# Shaping a minibinder for a Curtobacterium AAA+ ATPase domain protein

The target is an AAA+ ATPase domain-containing protein from Curtobacterium, and the sequence used may represent a single domain. Its binding site is largely helical, with adjoining strands and loops, and mixes hydrophobic and charged side chains.

Target sequence: MDAVVVLVTGAPGSGKTTLAGALAAELGWPRVNRDELYAGLMAAGTLSRDEVVPHGVRVFWDLTAAHAAAGCSVIADATLYRDQSEVDVRAVLDPVATVLDVHCRSDAAMERFVARGHGAAMDDRVRGNLPRTAEPLELGCPVLEVDTTDGYAPALDTVVGWIRARGTAA

Starting minibinder, 79 residues: SVYDELLDLVKQGIAWLKQQPGAEDIVILLRLAKDFVQHSKGNEDYFRAVKKIYTFKVLPRLLGDNPELKARIERLQKA

The binder's second helix lies across a stretch of the target from Pro30 to Ala44. Its third helix meets the target around Leu47 and from His55 to Cys72.

All structures here are computer models, and the effects on binding are predicted from them rather than measured. Each variant changes the binder and is compared with the baseline, the best design so far.

## 1. What does F36I/Y54Q do?

Result: Predicted affinity decreases sharply. In the baseline, binder Phe36 rests against target Pro30, Arg31, Val32, Leu63 and His67, and binder Tyr54 also meets Leu63. The variant cannot be placed reliably on the target, so its contacts are unknown. Removing both rings may leave too little hydrophobic surface here, though neither change is tested alone.

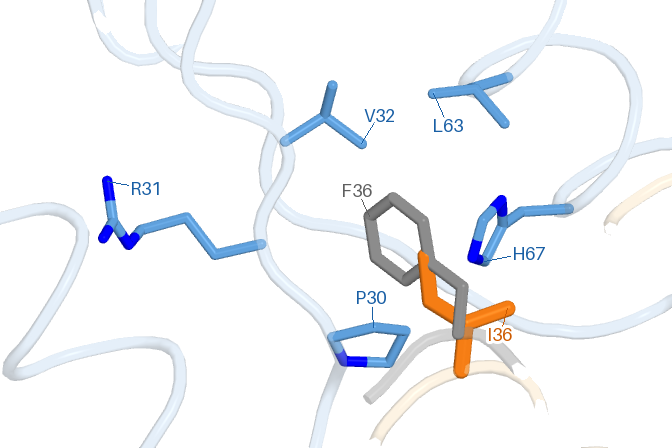
F36I overlaid on the baseline pose, with the old side chain gray, the new one orange and target residues, including Pro30 and Leu63, blue. Here and below, any dashes link polar atoms that lie close in one sampled model; a bond that most other predictions lack is treated as absent in the text.

## 2. How does L29Q/D35L fare?

Result: The pair is predicted to impair binding severely. On the second helix, binder Leu29 lies against target Leu37 and Gly40, while binder Asp35 only grazes target Pro30. No dependable binding arrangement emerges for the variant. Putting a polar amide on the nonpolar patch at position 29 is a plausible cause, but D35L could contribute.

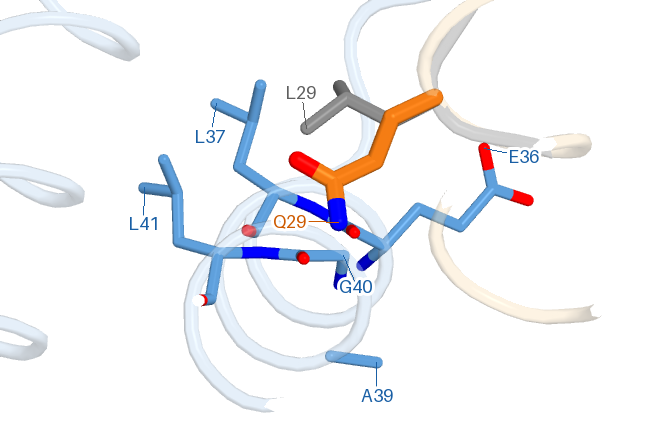
L29Q overlaid on the baseline pose, near target Leu37 and Gly40.

## 3. What follows from L29Q/I53K?

Result: These changes are expected to reduce affinity greatly, and the binder's placement is again uncertain. Besides replacing Leu29, they remove third-helix Ile53, which touches target Asp62 and Leu63. Lysine could in principle pair with the aspartate, but the loss of hydrophobic side chains from both helices may outweigh any such attraction.

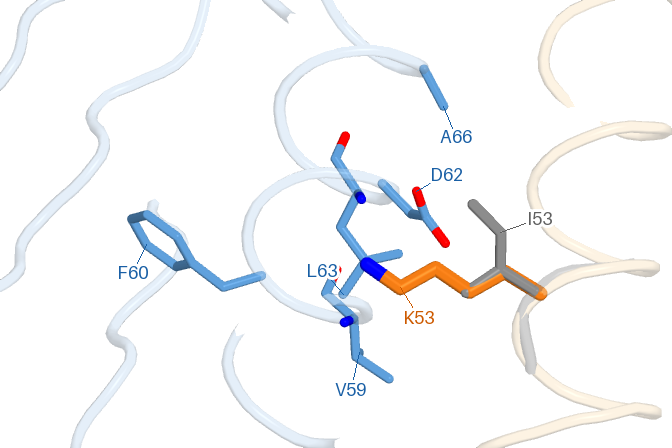
I53K overlaid on the baseline pose, near target Asp62 and Leu63.

## 4. What is the effect of L32Q/K57D?

Result: Predicted affinity increases greatly, and this variant becomes the baseline. Binder Leu32 only brushes target Arg31 and Leu37. Gln32 instead settles against target Val32 and Asn33, hydrogen bonding to the Asn33 backbone and to Glu36. Its amide appears to satisfy polar groups that leucine cannot.

Binder Asp57 keeps the backbone hydrogen bond to target His55 and trades lysine's salt bridge with target Asp62 for one with Arg58, although it now sits near Asp62's like charge. Binder Leu62 also gains contact with target Leu41. This comparison cannot divide the credit between the changes.

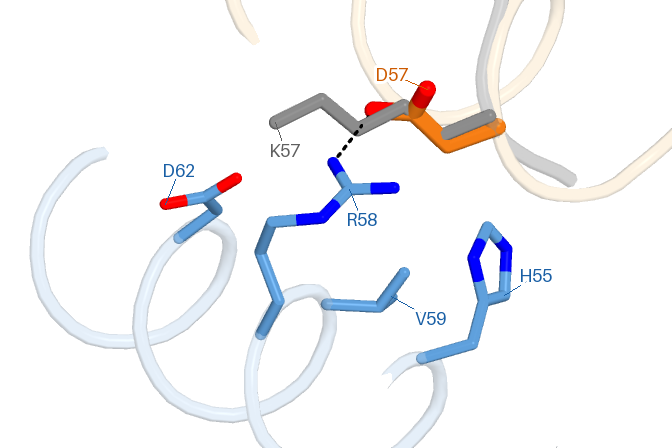
K57D beside target His55, Arg58 and Asp62.

## 5. How does Q32F/V50L compare?

Result: Binding is predicted to be strongly impaired. Binder Phe32 touches target Glu36 but cannot make glutamine's hydrogen bonds. Binder Leu50 only just reaches target Leu63, where valine has no steady contact. Binder Ile28, Phe36 and His39 each lose contact with a target neighbor, suggesting that the pair disturbs the seating of the second helix.

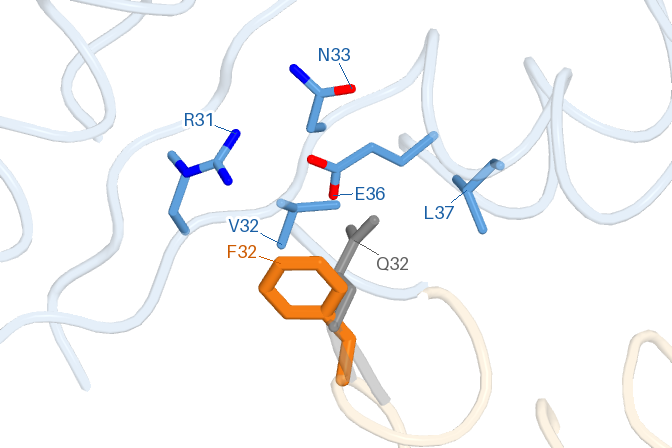
Q32F beside target Val32, Asn33 and Glu36.

## 6. What happens with Q32M?

Result: Predicted affinity decreases. Binder Met32 fits against target Val32, Asn33, Glu36 and Leu37, but the hydrogen bonds disappear, as does the contact between binder Leu62 and target Leu41. Methionine is about as long as glutamine, so this single change suggests that the amide contributes something beyond filling space, at least in this baseline.

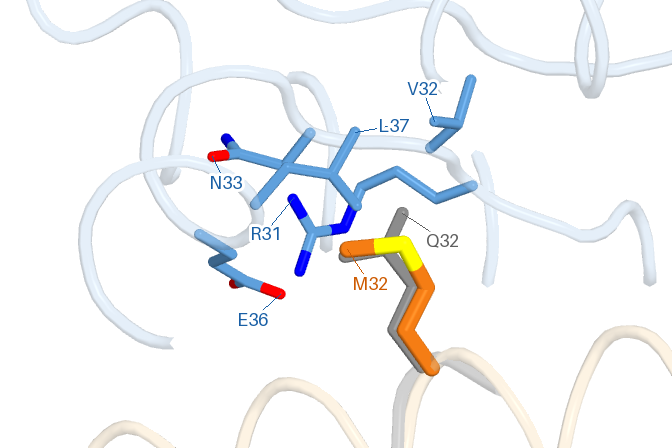
Q32M beside target Asn33, Glu36 and Leu37.

## 7. What does Y46L do?

Result: This change is predicted to improve binding and is carried forward alongside L32Q/K57D. On the third helix, binder Tyr46 hydrogen bonds to target His67 and lies against His67, Ala70 and Cys72. Leucine gives up the bond but keeps those neighbors and adds target Ala66. Binder Asp35 also gains contact with target Pro30, and binder Phe36 with target Val74. A compact aliphatic side chain may suit this alanine-rich patch better than a long phenol.

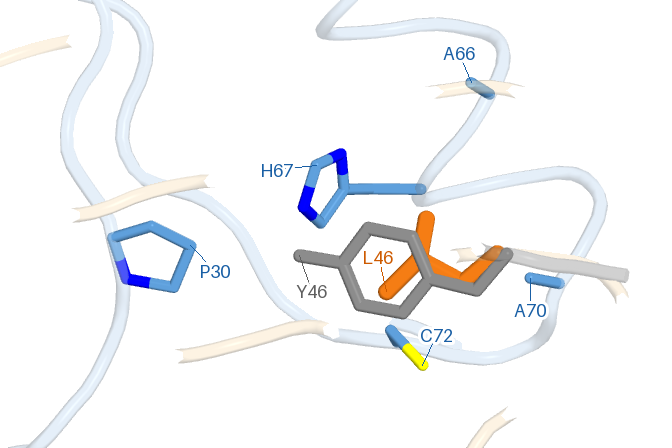
Y46L beside target Ala66, His67, Ala70 and Cys72.

## 8. How does F36I/Y54L fare?

Result: Predicted affinity is about the same, so the baseline stays. Binder Ile36 only skims the patch that phenylalanine covers, and binder Leu54 loses steady contact with target Leu63. Gains elsewhere, including a hydrogen bond from binder Asn43 to the target Ala70 backbone, may compensate. The contrast with F36I/Y54Q could reflect a preference for a hydrophobic residue at position 54, but the baselines also differ.

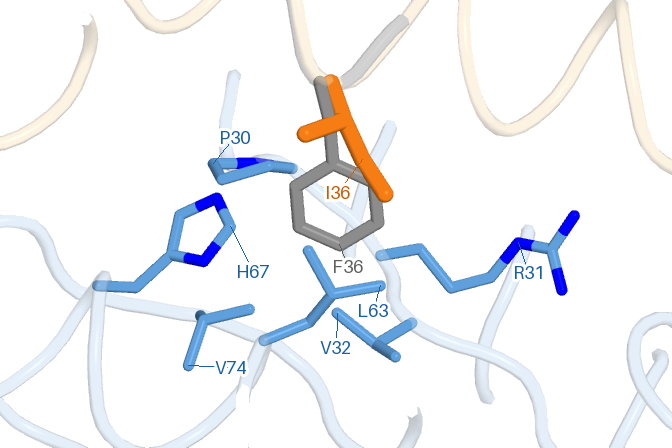
F36I beside target Val32, Leu63, His67 and Val74.

## 9. What follows from Q32M/H39S?

Result: Little change in affinity is expected. Binder Met32 again exchanges hydrogen bonds for nonpolar contact. Binder Ser39 still touches target Pro30 but loses histidine's contact with Trp29 and its hydrogen bond to the Gly28 backbone. The contacts do not explain why this pair is tolerated when Q32M alone is unfavorable in the earlier baseline.

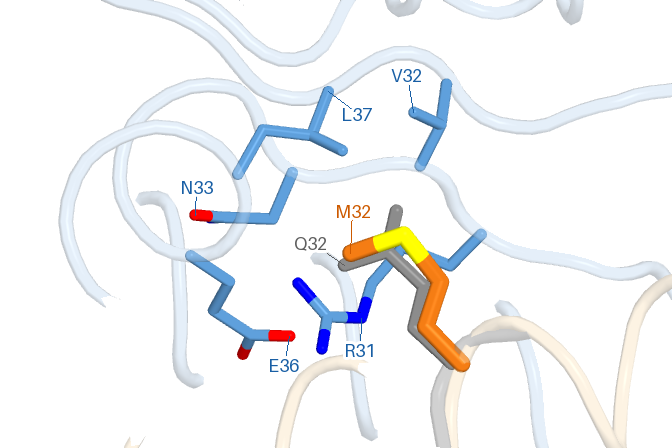
Q32M beside target Val32, Asn33 and Glu36.

## 10. What is the effect of H39W/I53R?

Result: Predicted affinity decreases steeply. Binder Trp39 lies along target Gly28, Trp29 and Pro30 without histidine's hydrogen bond. Binder Arg53 keeps isoleucine's neighbors and adds a salt bridge to target Asp62, while binder Gln32, Asp35 and Phe36 lose contacts. The larger side chains may shift the binder at a cost that the salt bridge cannot repay.

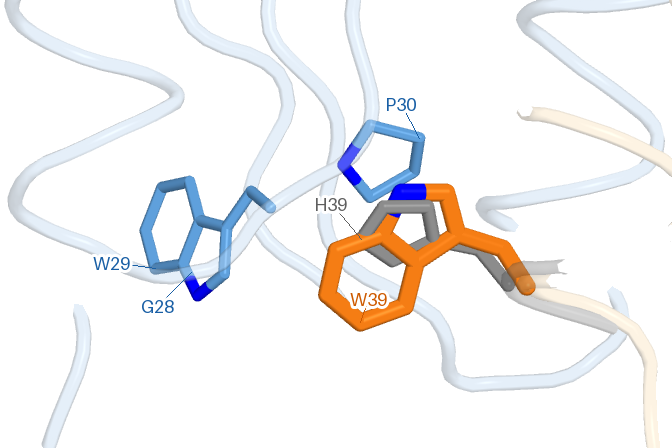
H39W beside target Gly28, Trp29 and Pro30.

## 11. What happens with I53Y?

Result: Tyrosine here is expected to reduce affinity greatly. Both the old and new side chains touch target Asp62 and Leu63, so the contacts alone offer no explanation. One inference is that the space between the binder's third helix and this target helix accommodates a bulky ring poorly.

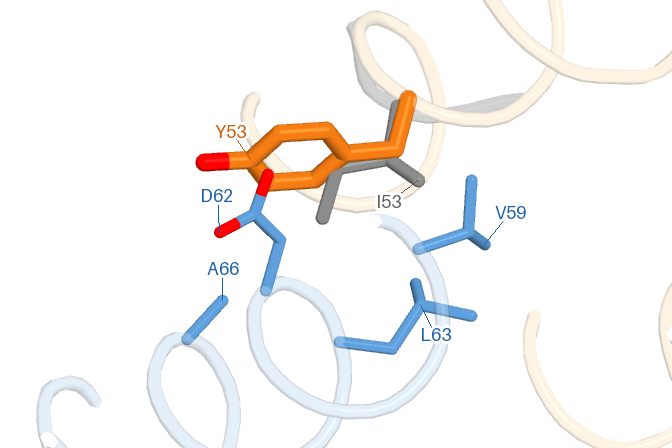
I53Y beside target Val59, Asp62, Leu63 and Ala66.

## 12. How does L29Y/L62V compare?

Result: The pair is predicted to impair binding. Binder Tyr29 keeps contact with target Leu37 but meets Glu36 in place of Gly40, and binder Val62 touches target Ala44 in place of Leu41. Binder Phe36 also loses target Leu63 and Val74. Leucine may fit the hollow over the glycine better than tyrosine does, although L62V could share responsibility.

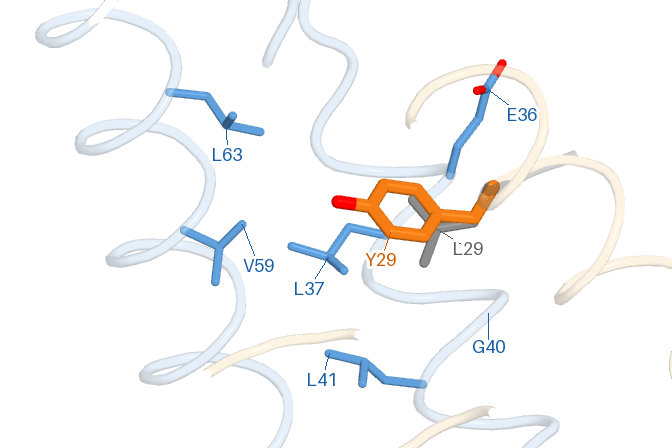
L29Y beside target Glu36, Leu37 and Gly40.

## 13. What does F36R do?

Result: Predicted affinity holds roughly steady. Binder Arg36 gives up most of phenylalanine's broad footprint, retaining target Pro30 and adding a hydrogen bond to the Arg31 backbone. Binder Asn43 gains a bond to the target Ala70 backbone, while binder His39 loses its bond to target Gly28. The new polar contacts may make up for the lost hydrophobic ones.

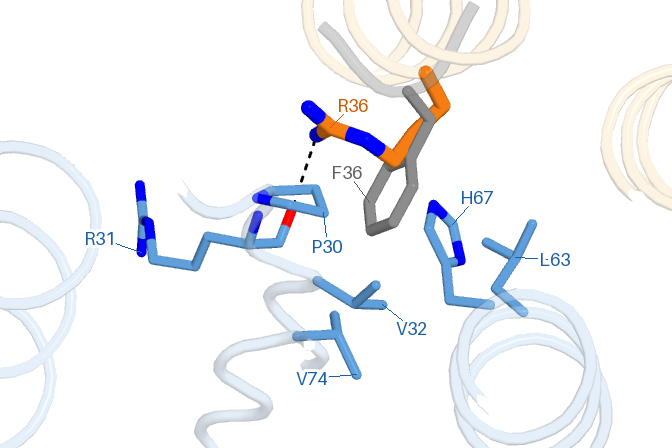
F36R beside target Pro30, Arg31 and Val32.

## 14. How does R61M fare?

Result: No appreciable change in binding is predicted. Like arginine, binder Met61 rests against target Leu41, Leu47 and His55 and makes a backbone hydrogen bond with Thr46. The position seems to rely on its backbone and the nonpolar part of its side chain, with little need for a positive charge.

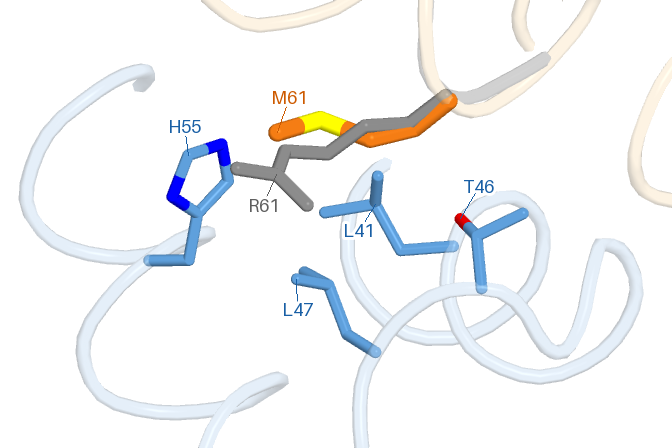
R61M beside target Leu41, Thr46, Leu47 and His55.

## 15. What follows from D25S/I53V?

Result: Affinity is expected to stay about level. Binder Ser25 touches target Ala39 just as aspartate does. Binder Val53 no longer reaches target Asp62 but retains Leu63. Together with the lysine, arginine and tyrosine variants, this suggests that position 53 favors a compact, branched hydrophobic residue.

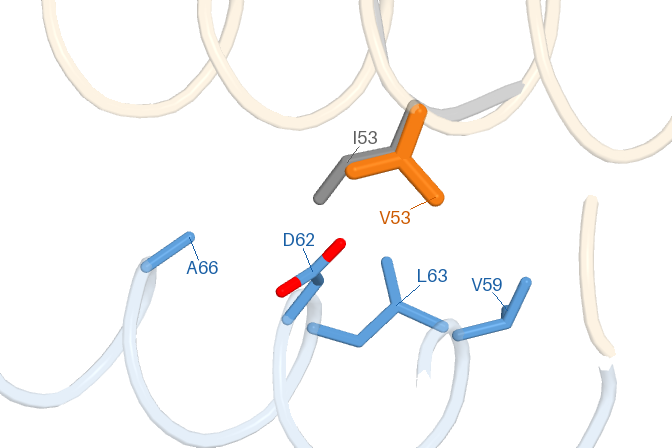
I53V beside target Asp62 and Leu63.

## 16. What happens with R61Y?

Result: Predicted affinity is essentially unchanged. Binder Tyr61 loses target Leu41 but preserves the contacts with Leu47 and His55 and the backbone hydrogen bond with Thr46. A ring can apparently cover this loop about as well as a long, flexible chain.

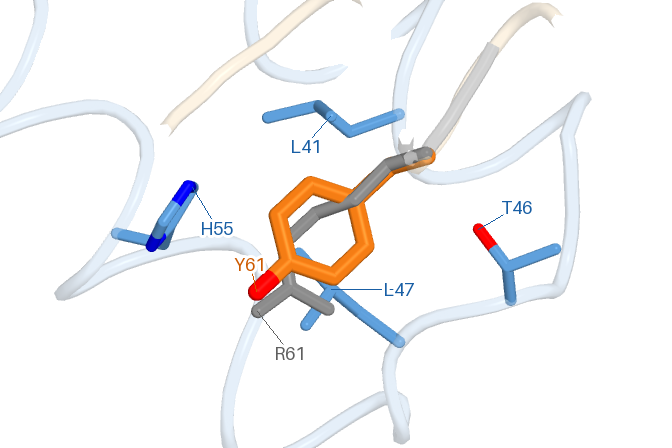
R61Y beside target Thr46, Leu47 and His55.

## 17. What is the effect of I26M?

Result: Binding is predicted to remain much the same. Binder Met26 keeps isoleucine's contacts with target Ala43 and Ala44 and extends to Gly40. Binder Asp57 regains its salt bridge to target Arg58, but binder Arg61 loses its backbone bond and binder Leu62 leaves target Leu41. These gains and losses may cancel.

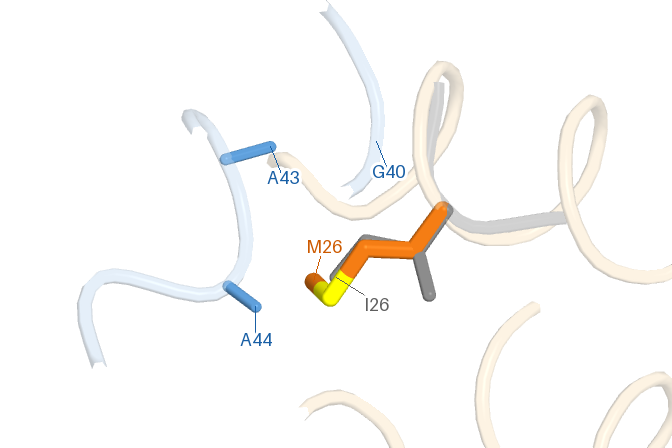
I26M beside target Gly40, Ala43 and Ala44.

## 18. How does Q32L/N43F compare?

Result: These changes are expected to reduce affinity substantially. Binder Leu32 touches target Leu37 and forfeits the hydrogen bonds to Asn33 and Glu36. Binder loop position 43 makes only glancing contact near target Ala70 with either side chain. The loss of glutamine therefore looks the likelier cause, though it is not isolated here.

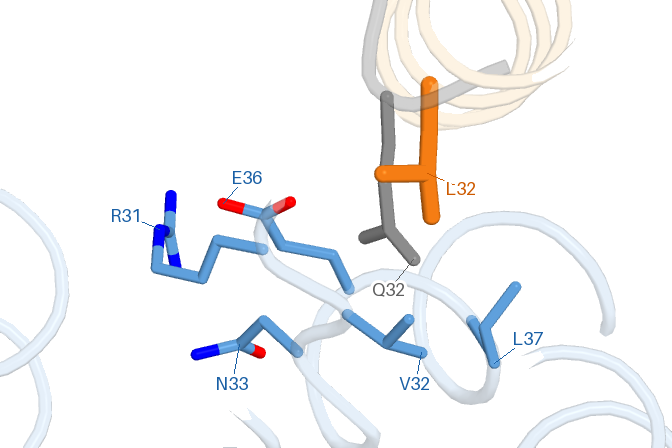
Q32L beside target Asn33, Glu36 and Leu37.

## Which design ranks highest?

Variant 7, carrying L32Q/Y46L/K57D, is the overall best. Its predicted affinity is far above that of the starting design, and its interface is modelled with confidence.

Final sequence: SVYDELLDLVKQGIAWLKQQPGAEDIVILLRQAKDFVQHSKGNEDLFRAVKKIYTFDVLPRLLGDNPELKARIERLQKA

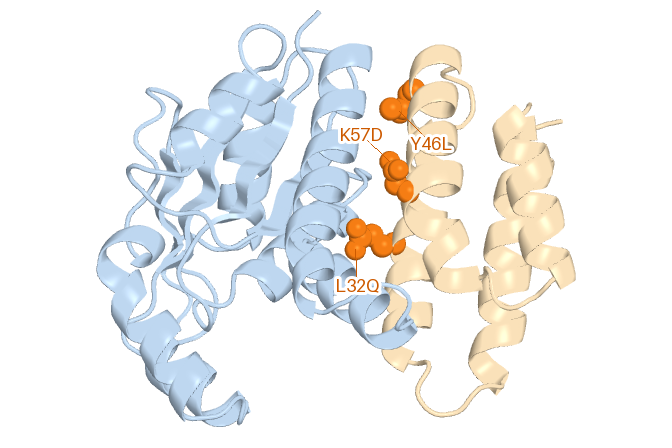
The final complex, with the target pale blue, the binder pale orange and the side chains changed by L32Q/Y46L/K57D as orange spheres.

## What does this target want from a binder?

The predictions favor compact hydrophobic side chains against the target's helices: binder Leu29 over target Leu37 and Gly40, binder Leu46 beside target Ala66 and Ala70, and isoleucine or valine at binder position 53 against target Leu63. They also favor binder Gln32, whose amide bonds to target Asn33 and Glu36, although methionine is tolerated there alongside H39S. Binder Asp57 belongs to the best design, but its own contribution is untested and its salt bridge is absent from the final model.

Other binder positions allow more freedom. Phe36 covers a broad patch yet can give way to arginine, position 61 accepts arginine, methionine or tyrosine, and position 26 accepts isoleucine or methionine.

The predictions argue against tyrosine at binder position 53. On the evidence of paired changes, they also disfavor long, charged side chains there, glutamine or tyrosine at 29, leucine or phenylalanine at 32, and glutamine at 54 together with isoleucine at 36.